The target is an ATP-grasp-modified RiPP.

Target sequence: MNPANRYALTFPGTPGTQAPQDVVVVARTDAKGPGGHPVYEDDTGIVRAEISDAGEVRMLASGGQQSPHMPVHAHPLP

Starting nanobody, numbered sequentially along the chain: DVQLQESGGGLVQAGGSLRLSCAASGSILRFFSTGWWRQAPGKEREFVARILLLRGTALADSVKGRFTISIDSAENTLALQMNRLKPEDTAVYYCFARGAGEYWGQGTQVTVSS

This is the structural model for those sequences.
Amino acid sequence: MNPANRYALTFPGTPGTQAPQDVVVVARTDAKGPGGHPVYEDDTGIVRAEISDAGEVRMLASGGQQSPHMPVHAHPLP
Amino acid sequence: DVQLQESGGGLVQAGGSLRLSCAASGSILRFFSTGWWRQAPGKEREFVARILLLRGTALADSVKGRFTISIDSAENTLALQMNRLKPEDTAVYYCFARGAGEYWGQGTQVTVSS
Repeated sequence: MNPANRYALTFPGTPGTQAPQDVVVVARTDAKGPGGHPVYEDDTGIVRAEISDAGEVRMLASGGQQSPHMPVHAHPLP
Repeated sequence: DVQLQESGGGLVQAGGSLRLSCAASGSILRFFSTGWWRQAPGKEREFVARILLLRGTALADSVKGRFTISIDSAENTLALQMNRLKPEDTAVYYCFARGAGEYWGQGTQVTVSS
């Protein structure tokens, strides 16, 4: 079975504040990442991630560099 | 290497206005989330305003109706228009950007006198 069509990725908040967390919806593309799992992208193309069937997230850099920044949660969506 | 540089801070009387700018090295459109936080002496840093690119803005309740956040892609800046300033708006204001990484500016002082 394919993994979810979309994920909501939640990024960490900033220290010492009640800031809303950034939540970015990513949608499955036809591409596969280096690990062989589907690539997901948001509507800006800036947020790209390979997400396994188990919901494990690897952030992919725009322009080919690995991003060190990871979301704190990935929640599947229909 | 990303650098964020704030400008536009200063001393202003209550009821006045200031416009803060945050210049980014490279394109500001590399960031899906950009915003402003502030920190007053003896307090924790607090959220002021944030843009999610293509999604919209959020503002802290304490500044809604008075502050406006925007991106000027031609100037490659994030801006904060601050109107009807109050003494409690006195703080160091920090620019924040999130894309491939997370980045903070060094801050600009805003002081609102009665």

All structures and outcomes are computed, not measured, with each effect drawn from a comparison of predicted interfaces.

With the starting nanobody as the template, what do L53F and R98Y do?

Result: The candidate badly underperforms in silico and has no reliable pose. In the template, binder L53 rests on target T44, while R98 in CDR3 touches target F11, hydrogen-bonds to the P12 backbone and forms a salt bridge with D22. Tyrosine lacks the charge for that bridge, though either change could be responsible.

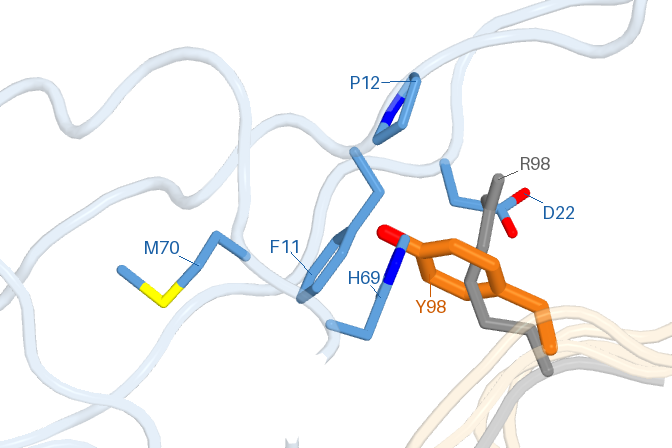
R98Y is laid onto the template's pose near target F11, P12, D22 and H69, with the old side chain gray, the new orange and the target blue. The close-ups each come from a single predicted structure, whose polar contacts are dashed; the description keeps to bonds found in a majority of the models.

How does the binder fare with L52F and L54F in CDR2?

Result: It is far less likely to bind, by the model. The leucines lie against target D22, D43 and T44, whereas the candidate cannot be placed with confidence. Aromatic rings may be too bulky here.

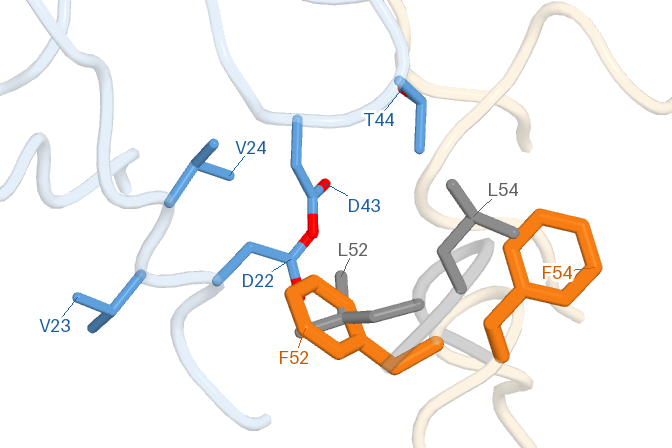
L52F and L54F are shown with target D22, V24, D43 and T44.

What follows from F96A and R98F in CDR3?

Result: The pair is predicted to weaken binding greatly, and no dependable pose emerges. Alanine removes the ring that meets target T14, and phenylalanine cannot reproduce arginine's polar bonds to target P12 and D22. Both losses may matter.

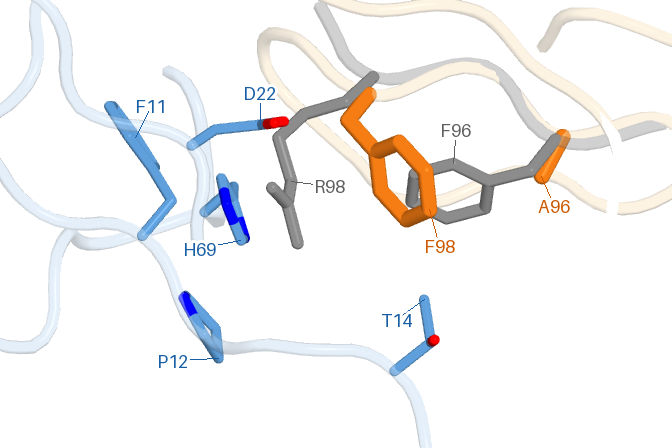
F96A and R98F are laid onto the template's pose near target F11, P12, T14 and D22.

What if the binder takes G56N in CDR2 and A100S in CDR3?

Result: This candidate outperforms the template in silico and replaces it. Position 56 has no lasting target contact either way. Alanine 100 grazes target P68 and H69, and serine also brushes S67. Binder W104 gains contact with target P15, while binder F32, W37 and L53 lose interactions. The contacts single out neither change.

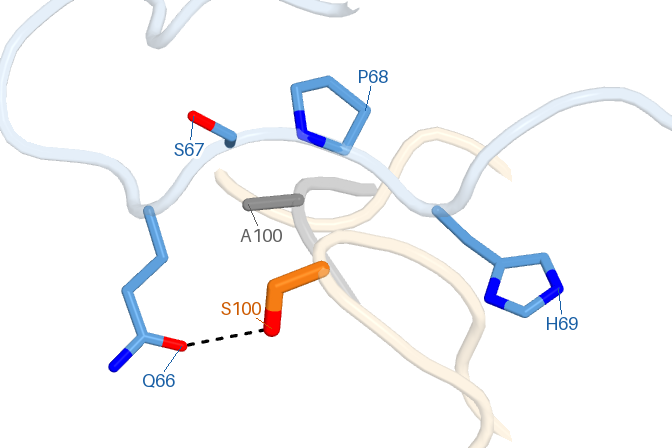
A100S appears beside target Q66, S67, P68 and H69.

How do the binder changes R55Q and G99L compare with this template?

Result: They underperform by a wide margin in silico. Position 55 only skims target T44 before and after. Position 99 goes from a faint contact with target H69 to a backbone hydrogen bond, so the contacts do not explain the drop. Glycine's flexibility may matter to CDR3.

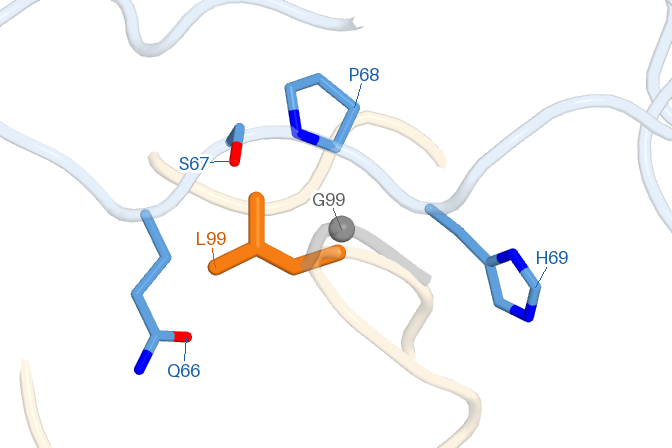
G99L is shown with target Q66, S67, P68 and H69.

What happens with R50W in CDR2 and F96W in CDR3?

Result: Predicted binding is much weaker, and the pose becomes uncertain. Binder R50 lies on target P20 and pairs with D22, while binder F96 meets target T14. Losing the salt bridge is a plausible cause, as is crowding by either tryptophan.

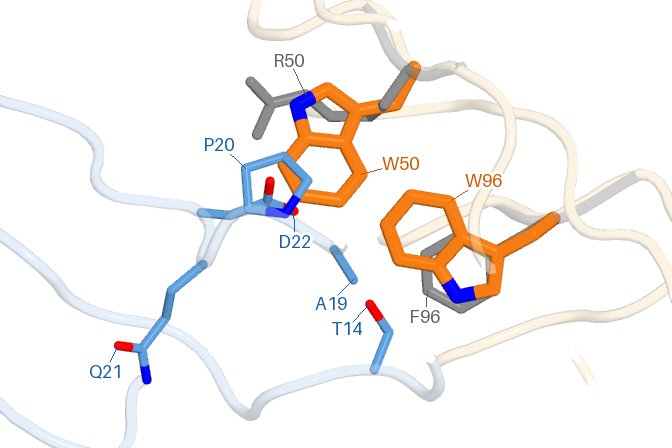
R50W and F96W are laid onto the template's pose near target T14, P20 and D22.

What does S33N in CDR1 do alone?

Result: By the model, binding becomes far less likely. Asparagine keeps serine's hydrogen bond to target D22 and adds packing there. The framework gains contacts with target T17, but binder R98 leaves target F11. The larger side chain may disturb the fit around D22.

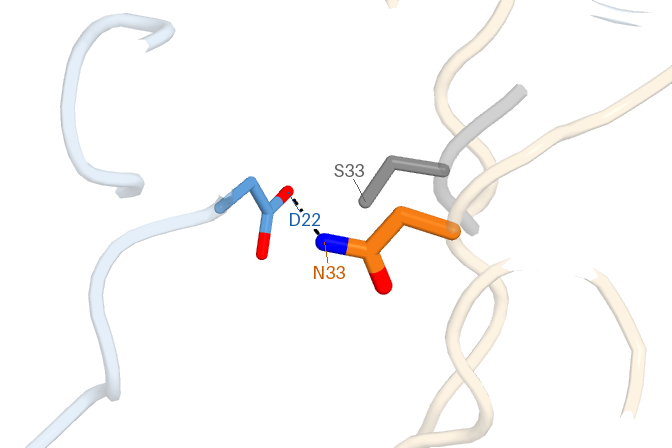
S33N is shown next to target D22.

How does a candidate carrying R55N and F96Y perform?

Result: It is more likely to bind, by the model, and becomes the template. Binder position 55 gives up a marginal contact with target T44, and tyrosine sits on target T14 as phenylalanine does. A similar ring seems to suit this spot, but the contacts do not reveal which change helps.

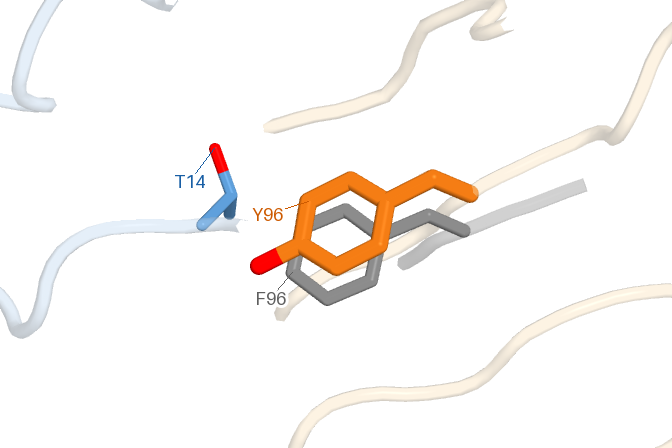
F96Y is shown next to target T14.

What comes of T57I and S100F in the binder?

Result: The candidate underperforms in silico. Position 57 has no stable target contact in either form. F100 trades serine's hydrogen bond to target Q66 for broader packing across A61, Q66 and P68. Binder R30, F32 and R98 each lose a contact, suggesting that the interface shifts.

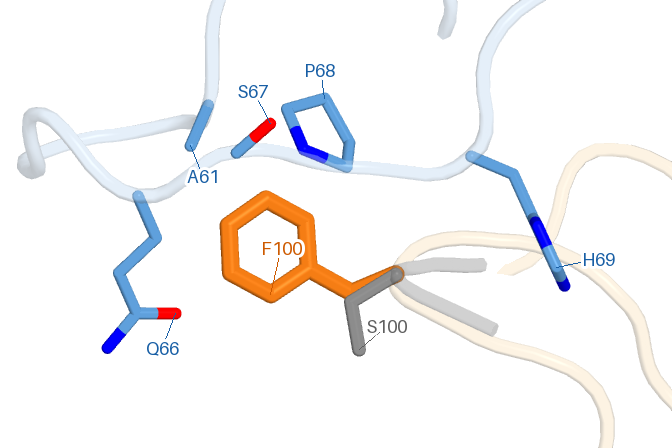
S100F appears among target A61, Q66, S67, P68 and H69.

What is the effect of G101L and E102N in CDR3?

Result: Together they are predicted to weaken binding sharply. Position 101 stays at the fringe of target H69, but N102 largely loses glutamate's packing there, and binder R98 loses its hydrogen bond and packing with that histidine. A looser hold on H69 may be the cost.

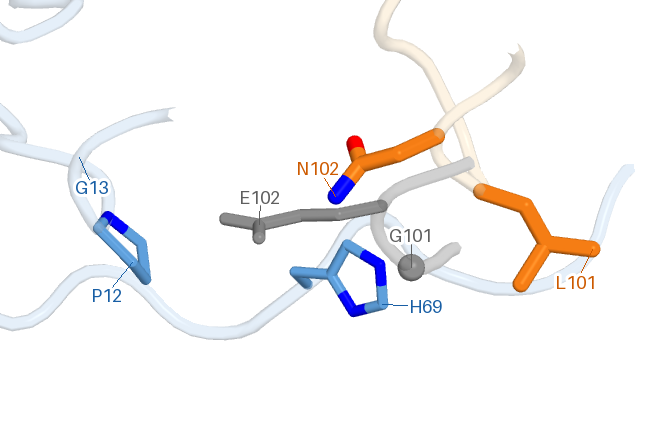
G101L and E102N are shown with target P12, G13 and H69.

How does R30I in CDR1 affect the prediction?

Result: The candidate heavily underperforms in silico. Arginine reaches target Q65, whereas isoleucine only grazes target I46. Hydrogen bonds from binder R98 and S100 to target H69 and Q66 also disappear. A long, polar side chain may help hold this target loop.

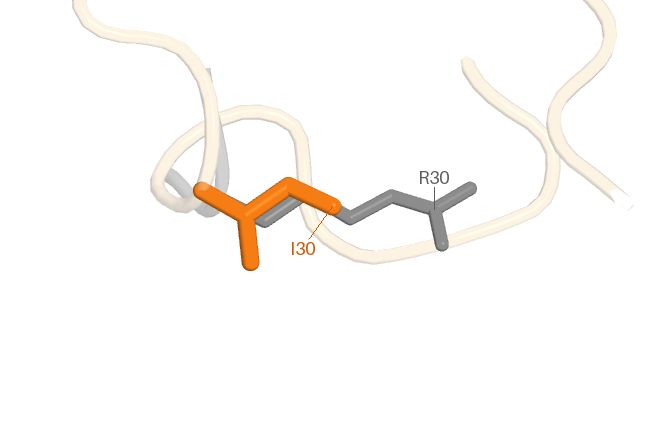
R30I is shown with the old binder laid onto the new pose and no target residue close enough to draw.

What about S100I with G101S in CDR3?

Result: The model makes this candidate much less likely to bind. I100 touches target Q65, Q66 and S67 but lacks the hydroxyl that bonds to Q66, while position 101 still only brushes target H69. Binder R98 and G99 lose their hydrogen bonds to H69, and new framework bonds to target T17 apparently do not compensate.

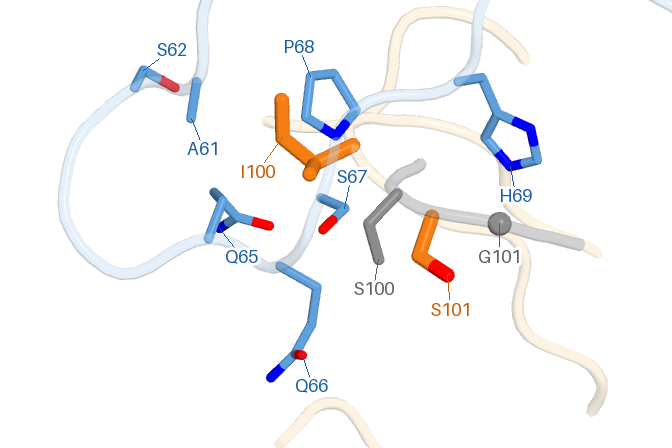
S100I and G101S appear with target Q65, Q66, S67, P68 and H69.

Where does R30V leave the binder?

Result: Predicted binding weakens greatly. Like isoleucine, valine exchanges packing on target Q65 for a glancing contact with I46, and binder R98 loses its hydrogen bond to target H69. Both candidates suggest that position 30 needs arginine's reach or polarity.

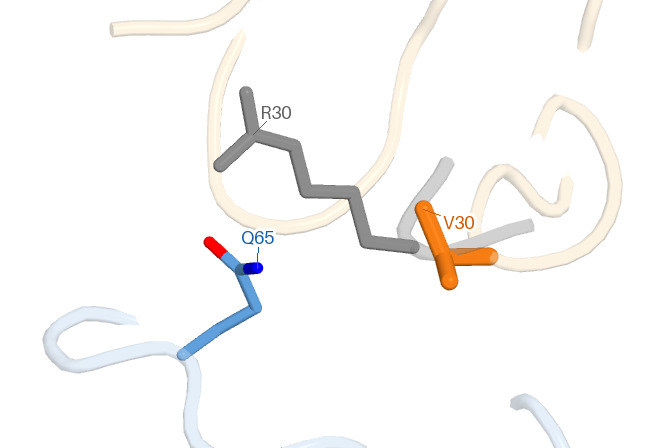
R30V is shown with target Q65.

What does F31L in CDR1 do?

Result: The change is predicted to strengthen binding and joins the template. Neither residue makes a persistent target contact, so the contacts offer no explanation. An indirect effect on the shape of CDR1 is possible.

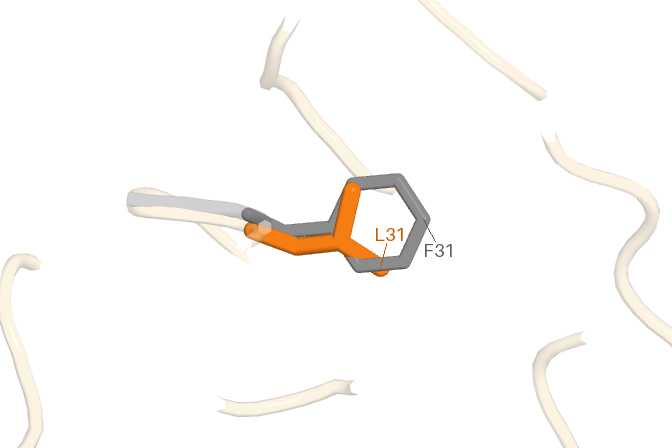
F31L is shown with no target residue close enough to draw.

How does the neighbouring CDR1 change L29F fare?

Result: It underperforms markedly in silico. Both residues only skim target I46. Elsewhere, binder W37 gains contact with target A19, and binder D61 loses a backbone hydrogen bond to target Q18. The ring may reshape the loop, but the cause is unclear.

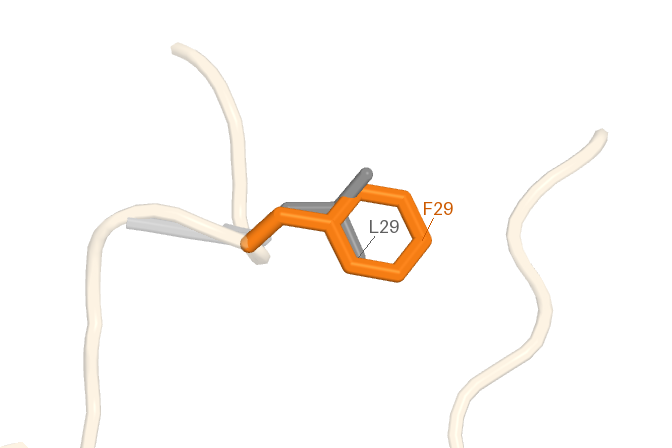
L29F is shown with no target residue within drawing range.

What happens when CDR3 takes S100N?

Result: Binding is far less likely, by the model. Asparagine keeps both the hydrogen bond and the packing with target Q66, yet binder R98 loses its hold on target H69. Bonding to Q66 therefore seems insufficient, and serine may better preserve the neighbouring contacts.

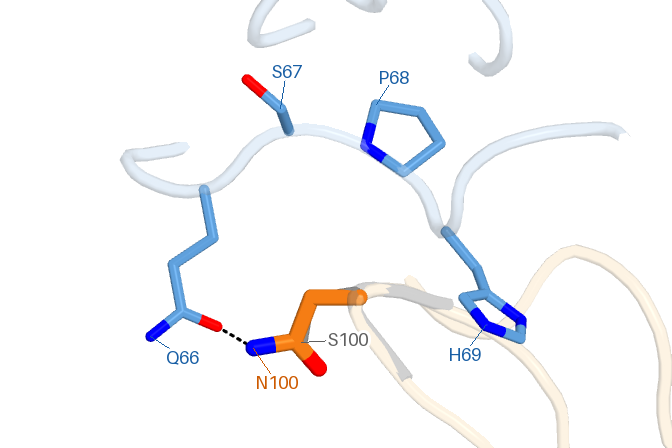
S100N appears beside target Q66, S67, P68 and H69.

The best design overall carries F31L, R55N, G56N, F96Y and A100S. It far outperforms the starting nanobody in silico, and its interface is predicted with confidence.

Final sequence: DVQLQESGGGLVQAGGSLRLSCAASGSILRLFSTGWWRQAPGKEREFVARILLLNNTALADSVKGRFTISIDSAENTLALQMNRLKPEDTAVYYCYARGSGEYWGQGTQVTVSS

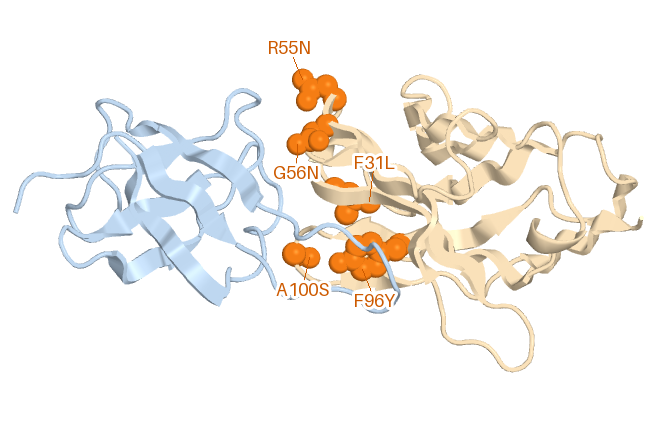
The whole final complex shows the target in pale blue, the binder in pale orange and the side chains that differ from the start as orange spheres.

The predictions favor a binder that surrounds target D22 with positive charge from R50 and R98 and a small hydrogen-bonding side chain at S33. Along the target loop from S62 to H69, they favor polar contacts: binder R30 reaches target S62 and Q65, binder S100 bonds to target Q66, and binder R98, G99 and E102 hold target H69.

Nonpolar packing completes the modelled interface. Binder W37, F47, Y96 and W104 offer aromatic surfaces to the target stretch from T14 to P20, binder F32 meets target F11, V24, V47 and P68, and the CDR2 leucines at 52 to 54 cover target D22, V24, D42 and I46.

Single changes in the binder favor leucine over phenylalanine at 29 and 31, and argue against branched hydrophobic residues at 30 and asparagine at 33 or 100. Paired changes caution, less specifically, against aromatics at 50, 52 to 54 and 98, and against large hydrophobic residues at 99 to 101. Added contacts alone are a poor guide, since several candidates gain them and still underperform in silico.